Student: One residue of this site stands out, a big aromatic tyrosine near the end of the chain. The target is an ArsR/SmtB family metalloregulator, and the binder is a nanobody, numbered straight along its sequence.

Target: MLSALGNAKRLLALCRLMDREMAVGALAEAVGLGQSALSQHLARLRDLGIVATRRDGQTIYYRLASDDARRLIGVLYDIYCR

Starting binder: QVQLQESGGGLVQPGGSLRLSCTASESIDRILIRGWYRQISGKERELVARIILFLDLTDYSDSVKGRFTITRDNTKNTVYLQMNSLKRGDTAVYYCNAIMLDSGRLGQIWGQGTQVTVSS

The two are predicted to dock like this:
Amino acid sequence: MLSALGNAKRLLALCRLMDREMAVGALAEAVGLGQSALSQHLARLRDLGIVATRRDGQTIYYRLASDDARRLIGVLYDIYCR
Amino acid sequence: QVQLQESGGGLVQPGGSLRLSCTASESIDRILIRGWYRQISGKERELVARIILFLDLTDYSDSVKGRFTITRDNTKNTVYLQMNSLKRGDTAVYYCNAIMLDSGRLGQIWGQGTQVTVSS
Repeated sequence: MLSALGNAKRLLALCRLMDREMAVGALAEAVGLGQSALSQHLARLRDLGIVATRRDGQTIYYRLASDDARRLIGVLYDIYCR
Repeated sequence: QVQLQESGGGLVQPGGSLRLSCTASESIDRILIRGWYRQISGKERELVARIILFLDLTDYSDSVKGRFTITRDNTKNTVYLQMNSLKRGDTAVYYCNAIMLDSGRLGQIWGQGTQVTVSS
């Protein structure tokens, strides 16, 4: 039950990446997750090929990894993030 | 590469129950979404239930909410569809489905289908 709420916030983080790339701190703040928990989730998503990273100085930005990843998340966005 | 095998279909009376199984030939770590669809004779395939594995979220069509439950057993690479309170309108071929990313490309895999018949 409580994990379902956290999973919804993880989906919201992916939905925010539909618009633009974001640093993990900004994403965590936007969806109300702890940065450590969100970072673990994003690392898993990177391993699955859903998100990718770009470094700009000391900041790491996350983005949806490909057009196909965007299509996948776009379907979920229409169902859950509208 | 990945292949899906369904089992558990059959004939059942209205009000009865069945459990369908769908086993993947490889580890589910690469598979992002597992689901069940059905094709009622003369109609297009429609979603029944799915698990979004990387988010641990489930989704059900309105026609089955409260009656069907999708679950998984990662140790067996298997998802299940528990179908309770079956109605004649649930008669269909049930297909399991998996969605994966393979080298950045979406793939979709279907099982061969299993017949569920609800009849008195």

Tutor: That is the target's Tyr80, on a helix beside the binder's CDR2. Every structure and binding effect here is a model's informed guess, not a measurement. Each mutant is compared with the best so far, the working design.

Student: Do D56T and T58L in CDR2, with L106W in CDR3, weaken or strengthen the predicted grip?

Tutor: They weaken it greatly, and the model cannot place the binder reliably. Its Asp56 and Thr58 only graze the target, but Leu106 rests against the target's Asp68 and Leu72, with a backbone hydrogen bond to Asp68. Tryptophan may be too bulky there, though it isn't tested alone.

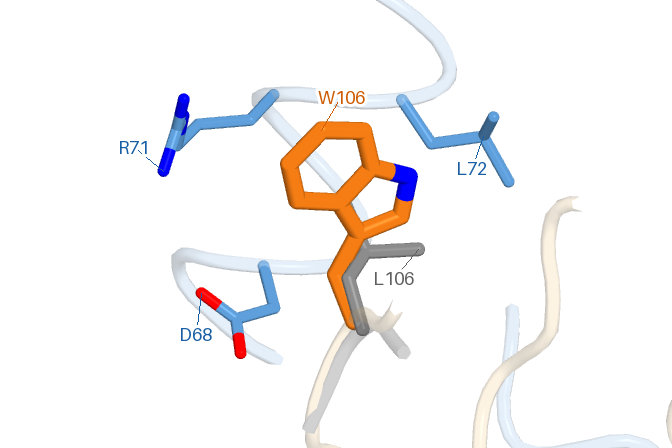
L106W near the target's Asp68, Arg71 and Leu72, with the old side chain gray, the new one orange and target residues blue. Throughout, dashed lines are the polar contacts of just the one model drawn; the description keeps to bonds found in a majority of the models.

Student: Tighter or looser after L53I and F54W in CDR2, with L101R in CDR3?

Tutor: Much looser, by prediction, with no dependable pose. The binder's Leu53 has no lasting contact, but Phe54 sits in a hydrophobic pocket that includes the target's Leu45, Ile50, Leu72 and Leu76, and Leu101 covers the target's Gly49 and Ile50. A larger ring or a new charge could each disturb that packing.

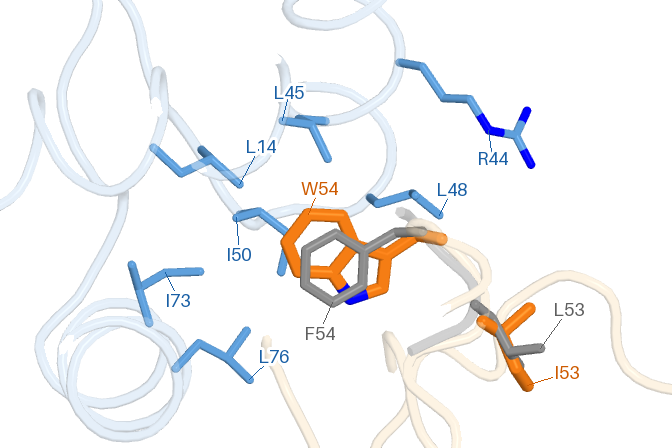
F54W and L53I, with target residues including Leu45, Ile50 and Leu76.

Student: How would you classify D29M in CDR1, with T58I and D59I?

Tutor: Predicted binding decreases. The binder's Met29 skims the target's Leu48, as aspartate does. Ile59 still meets the target's Tyr80, but positions 52 and 58 lose touch with it. The added hydrophobic surface seems to buy nothing.

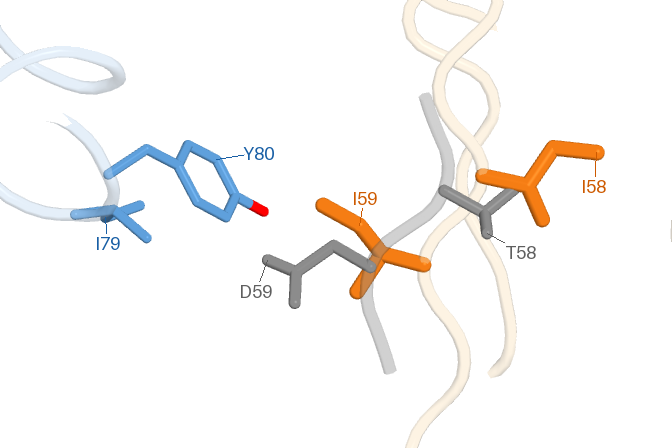
D59I and T58I beside the target's Ile79 and Tyr80.

Student: True or false: F54Y, L55S and L106R would favor binding.

Tutor: False; they are predicted to disfavor it strongly, and no trustworthy pose emerges. The binder's Leu55 lies against the target's Arg10 and Leu11, its backbone bonded to Asn7. All the substitutions put polar groups at hydrophobic contacts, so any could be responsible.

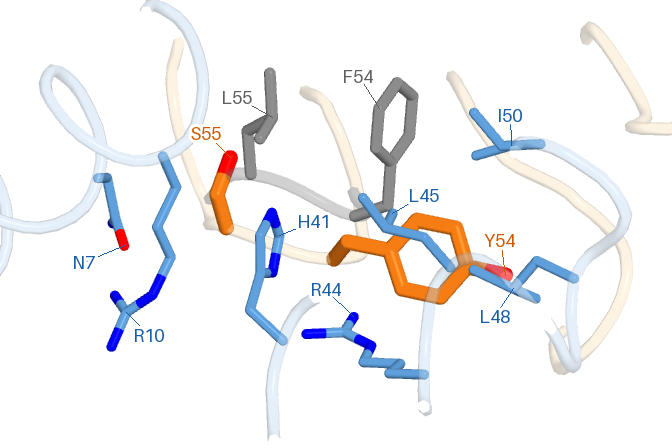
F54Y and L55S laid onto the earlier pose, near target residues including Asn7, Arg10 and Leu45.

Student: What do I52V and L57M, both in CDR2, do to the grip?

Tutor: They strengthen it in the model, giving a new working design. The binder's Val52 keeps isoleucine's contacts with the target's Leu76 and Tyr80. Where Leu57 meets only the target's Asn7, Met57 also reaches Leu11 and Tyr80, perhaps through its length and flexibility. This comes despite Phe54 losing the target's Leu14 and Ile73.

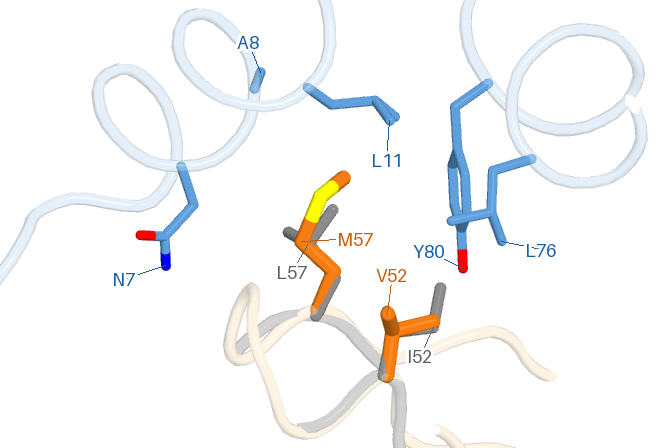
L57M and I52V with target residues including Asn7, Leu11 and Tyr80.

Student: Is binding tighter or looser with I31L in CDR1, plus D102V and Q108N in CDR3?

Tutor: Tighter, as predicted, so all are kept. None of these positions holds a steady contact before or after, so contacts don't explain the gain.

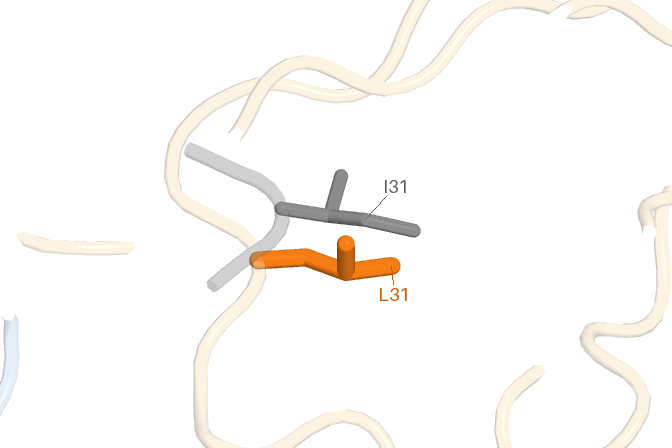
I31L, with no target residue close enough to draw.

Student: Do I33L in CDR1, L55Y and D56N increase binding, decrease it or leave it unchanged?

Tutor: The model says it decreases. The binder's Tyr55 keeps leucine's contacts, reaches the target's Leu14 and hydrogen-bonds to His41. Leu33 settles against the target's Leu76, while Asn56 has no firm contact. However, Phe54 trades the target's Ile50 and Leu76 for His41 and Arg44, and the binder's Leu32 loses Leu48. The new contacts may come at the cost of the pocket fit.

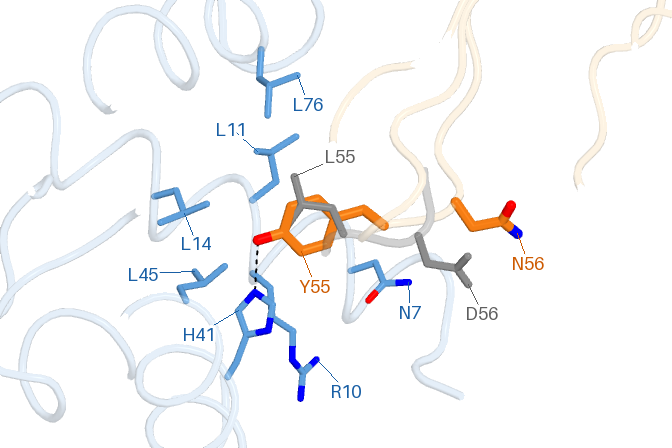
L55Y and D56N with target residues including Asn7, Leu11 and His41.

Student: R34M in CDR1 would favor binding: true or false?

Tutor: True, according to the prediction, and it joins the working design. Neither side chain engages the target steadily. The substitution itself earns the credit, but the contacts offer no reason.

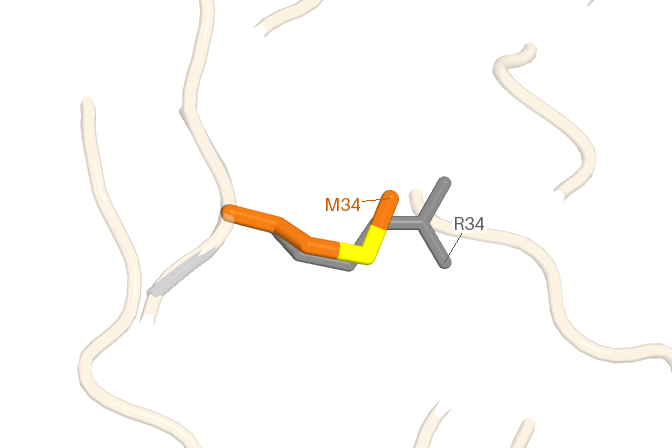
R34M, with no target residue near enough to show.

Student: Is the grip weaker or stronger with R30L, D59P and R105L, one in each CDR?

Tutor: It is predicted to be far weaker, with no reliable placement. The binder's Arg30 and Arg105 only brush the target, while Asp59 by now lies against the target's Ile79 and Tyr80. Proline could distort the backbone there, although losing the arginines may matter too.

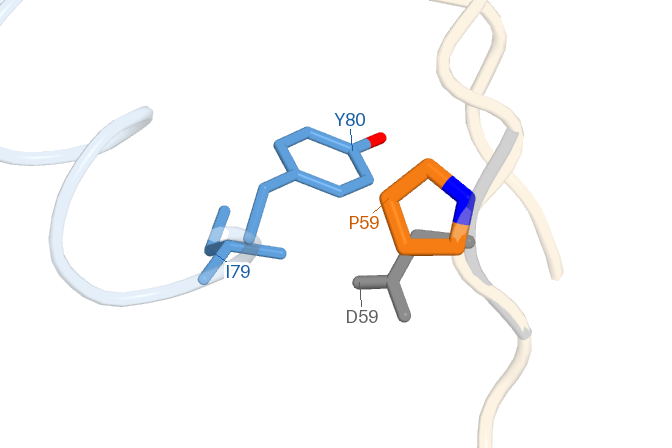
D59P laid onto the earlier pose beside the target's Ile79 and Tyr80.

Student: Tighter or looser with L31N, L101I and R105Y?

Tutor: Far looser in the model. The binder's Ile101 retains the target's Gly49 and Ile50 and adds Ala69. Position 105 still just skims the target's Asp68, and position 31 stays clear. Tyrosine gives up a positive charge near that aspartate, but the contacts hardly account for so large a drop.

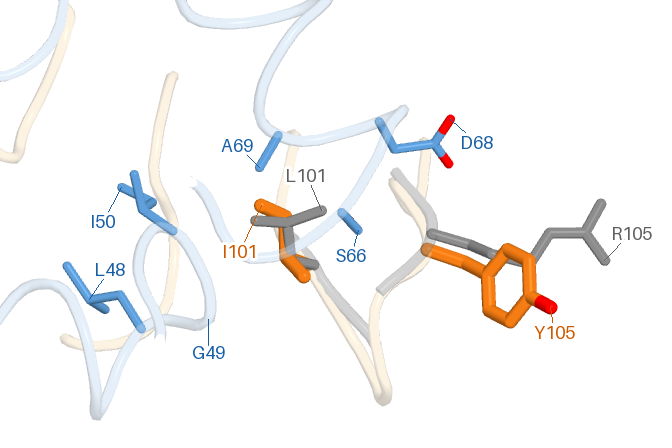
L101I and R105Y near target residues including Gly49, Ile50 and Asp68.

Student: How do you class the effect of L32E in CDR1, with L101Q and L106I?

Tutor: As a large predicted decrease. The pose shifts: binder positions 32 and 101 leave the target's Leu48, Gly49 and Ile50, with Glu32 moving to Leu72 and Gln101 to Asp68. Ile106 keeps the target's Leu72 and meets Arg71, but lacks the backbone bond to Asp68. Polar side chains plausibly suit the Leu48 and Ile50 patch poorly.

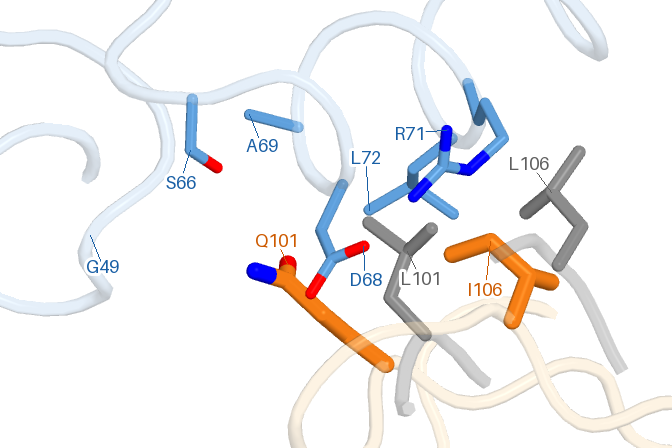
L101Q and L106I, with the old binder laid onto the new pose, near target residues including Gly49, Asp68 and Leu72.

Student: True or false: D29R with M57L would help binding.

Tutor: False; the model expects it to hurt. In the working design, the binder's Asp29 forms a salt bridge and a backbone bond with the target's Arg44, and Arg29 puts like charges together instead. Leu57 keeps the target's Tyr80 but loses Asn7, and the backbone bond from Thr58 to Tyr80 goes too. Either substitution could contribute.

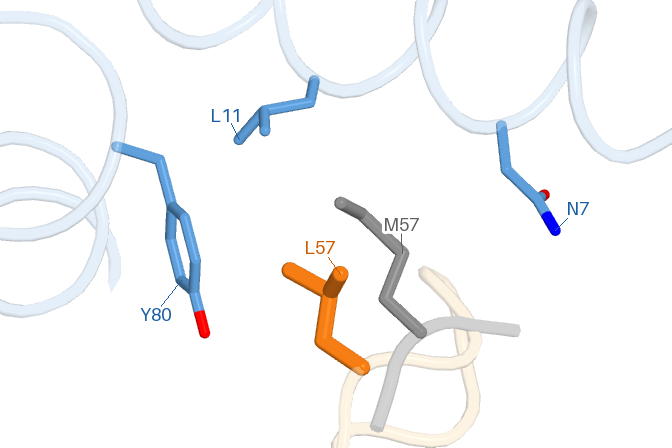
M57L beside the target's Asn7, Leu11 and Tyr80.

Student: Does L55A alone weaken or strengthen the hold?

Tutor: It weakens the predicted hold. Alanine scarcely reaches the target's Asn7 and Leu11, losing leucine's packing and the backbone bond to Asn7. Leucine's bulk probably helps seat the loop, though the earlier Tyr55 mutant suggests that size alone is no guarantee.

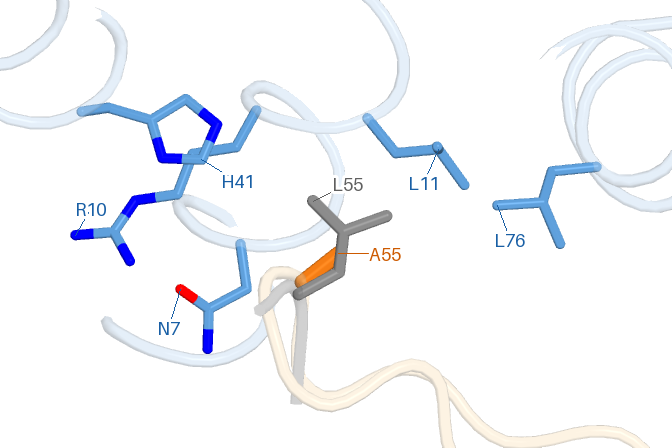
L55A near target residues including Asn7, Arg10 and Leu11.

Student: Tighter or looser after T58R, with G104L and R105N in CDR3?

Tutor: Much looser, computationally. The binder's Arg58 loses threonine's backbone bond to the target's Tyr80. Leu104 keeps glycine's backbone bond to the target's Ser66 and adds packing there, while Asn105 still only grazes Asp68. Losing glycine's flexibility or the charge at 105 might also cost something.

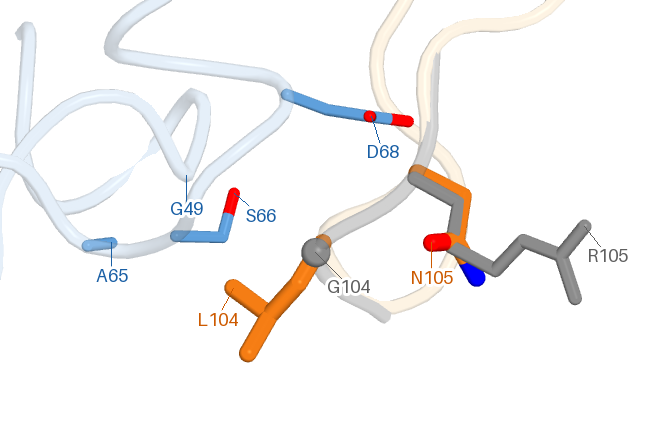
G104L and R105N near target residues including Ser66 and Asp68.

Student: Increased, decreased or unchanged with I33N and F54H?

Tutor: Sharply decreased in the prediction, with no credible pose. The binder's Ile33 borders the target's Leu72 and Leu76, and Phe54 fills the pocket beside them. Both replacements are more polar, and would presumably be costly to bury among leucines.

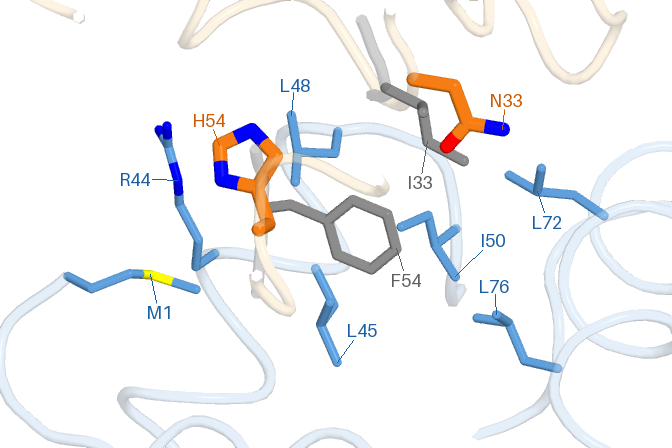
F54H and I33N with target residues including Leu45, Leu72 and Leu76.

Student: Is it true that V52T, with M100K and L101M in CDR3, would favor binding?

Tutor: True in the model, and they are carried forward. The binder's Thr52 is shaped like valine and keeps the target's Leu76 and Tyr80, while adding a hydrogen bond to Tyr80. Met101 retains the target's Gly49 and exchanges Ile50 for Asp68 and Ala69. Position 100 remains out of contact. The backbone bond to Tyr80 passes from Thr58 to Met57, and the binder's Arg50 meets the target's Ile79. Thr52's new bond is an attractive explanation, but it isn't isolated.

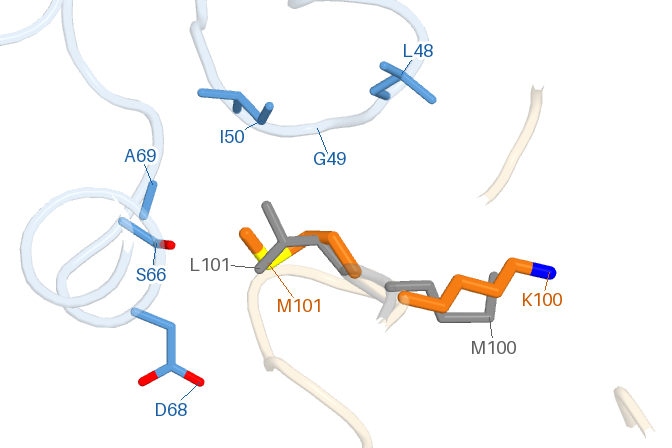
L101M and M100K near target residues including Gly49, Asp68 and Ala69.

Student: Does R50Y in CDR2 weaken or strengthen the grip?

Tutor: It greatly weakens the modelled grip. The binder's Arg50 lies against the target's Ile79, whereas tyrosine makes only glancing contact with Ile79 and Tyr80. Thr52 loses its packing on Tyr80, and Asp59 loses both residues. The rigid ring may unsettle neighbors that flexible arginine accommodates.

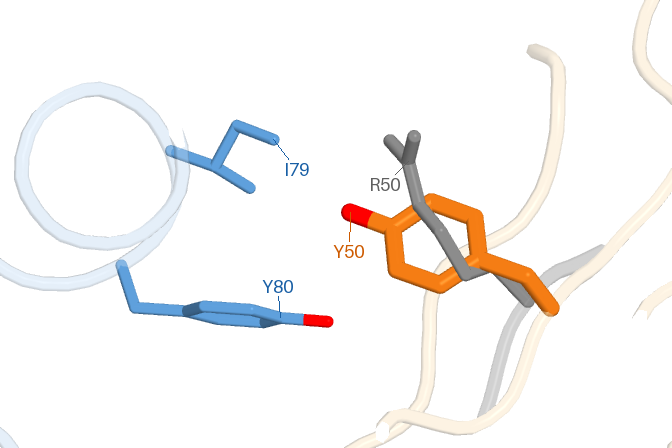
R50Y beside the target's Ile79 and Tyr80.

Student: Which design comes out best overall?

Tutor: The one carrying I31L, R34M, I52T, L57M, M100K, L101M, D102V and Q108N. It is predicted to bind far better than the start, with a confidently modelled interface.

Final binder: QVQLQESGGGLVQPGGSLRLSCTASESIDRLLIMGWYRQISGKERELVARITLFLDMTDYSDSVKGRFTITRDNTKNTVYLQMNSLKRGDTAVYYCNAIKMVSGRLGNIWGQGTQVTVSS

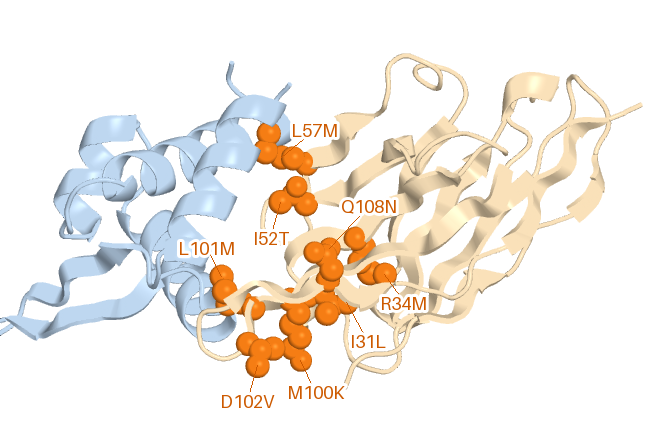
The final complex, with the target pale blue, the binder pale orange and side chains that differ from the start as orange spheres.

Student: So what does this target want from a binder?

Tutor: The predictions favor phenylalanine at binder position 54, among the target's Leu45, Ile50, Leu72 and Leu76, with Leu55 beside it against Asn7 and Leu11. Around the target's Ile79 and Tyr80, they favor the binder's Arg50, a small branched Thr52, a flexible Met57 and Asp59.

They also favor nonpolar side chains at 32, for the target's Leu48 and Ile50, and at 101, for its Gly49. The binder's Gly104 and Leu106 supply backbone bonds to the target's Ser66 and Asp68, and Arg105 ends up in a salt bridge with Asp68. Away from the contacts, Met34 helps.

The clearest things to avoid are tyrosine at 50 and alanine at 55, each tested alone. Combined substitutions also argue, less directly, against larger or more polar rings at 54, polar side chains at 32 or 101, a positive charge facing the target's Arg44, and replacing Arg105 or Leu106.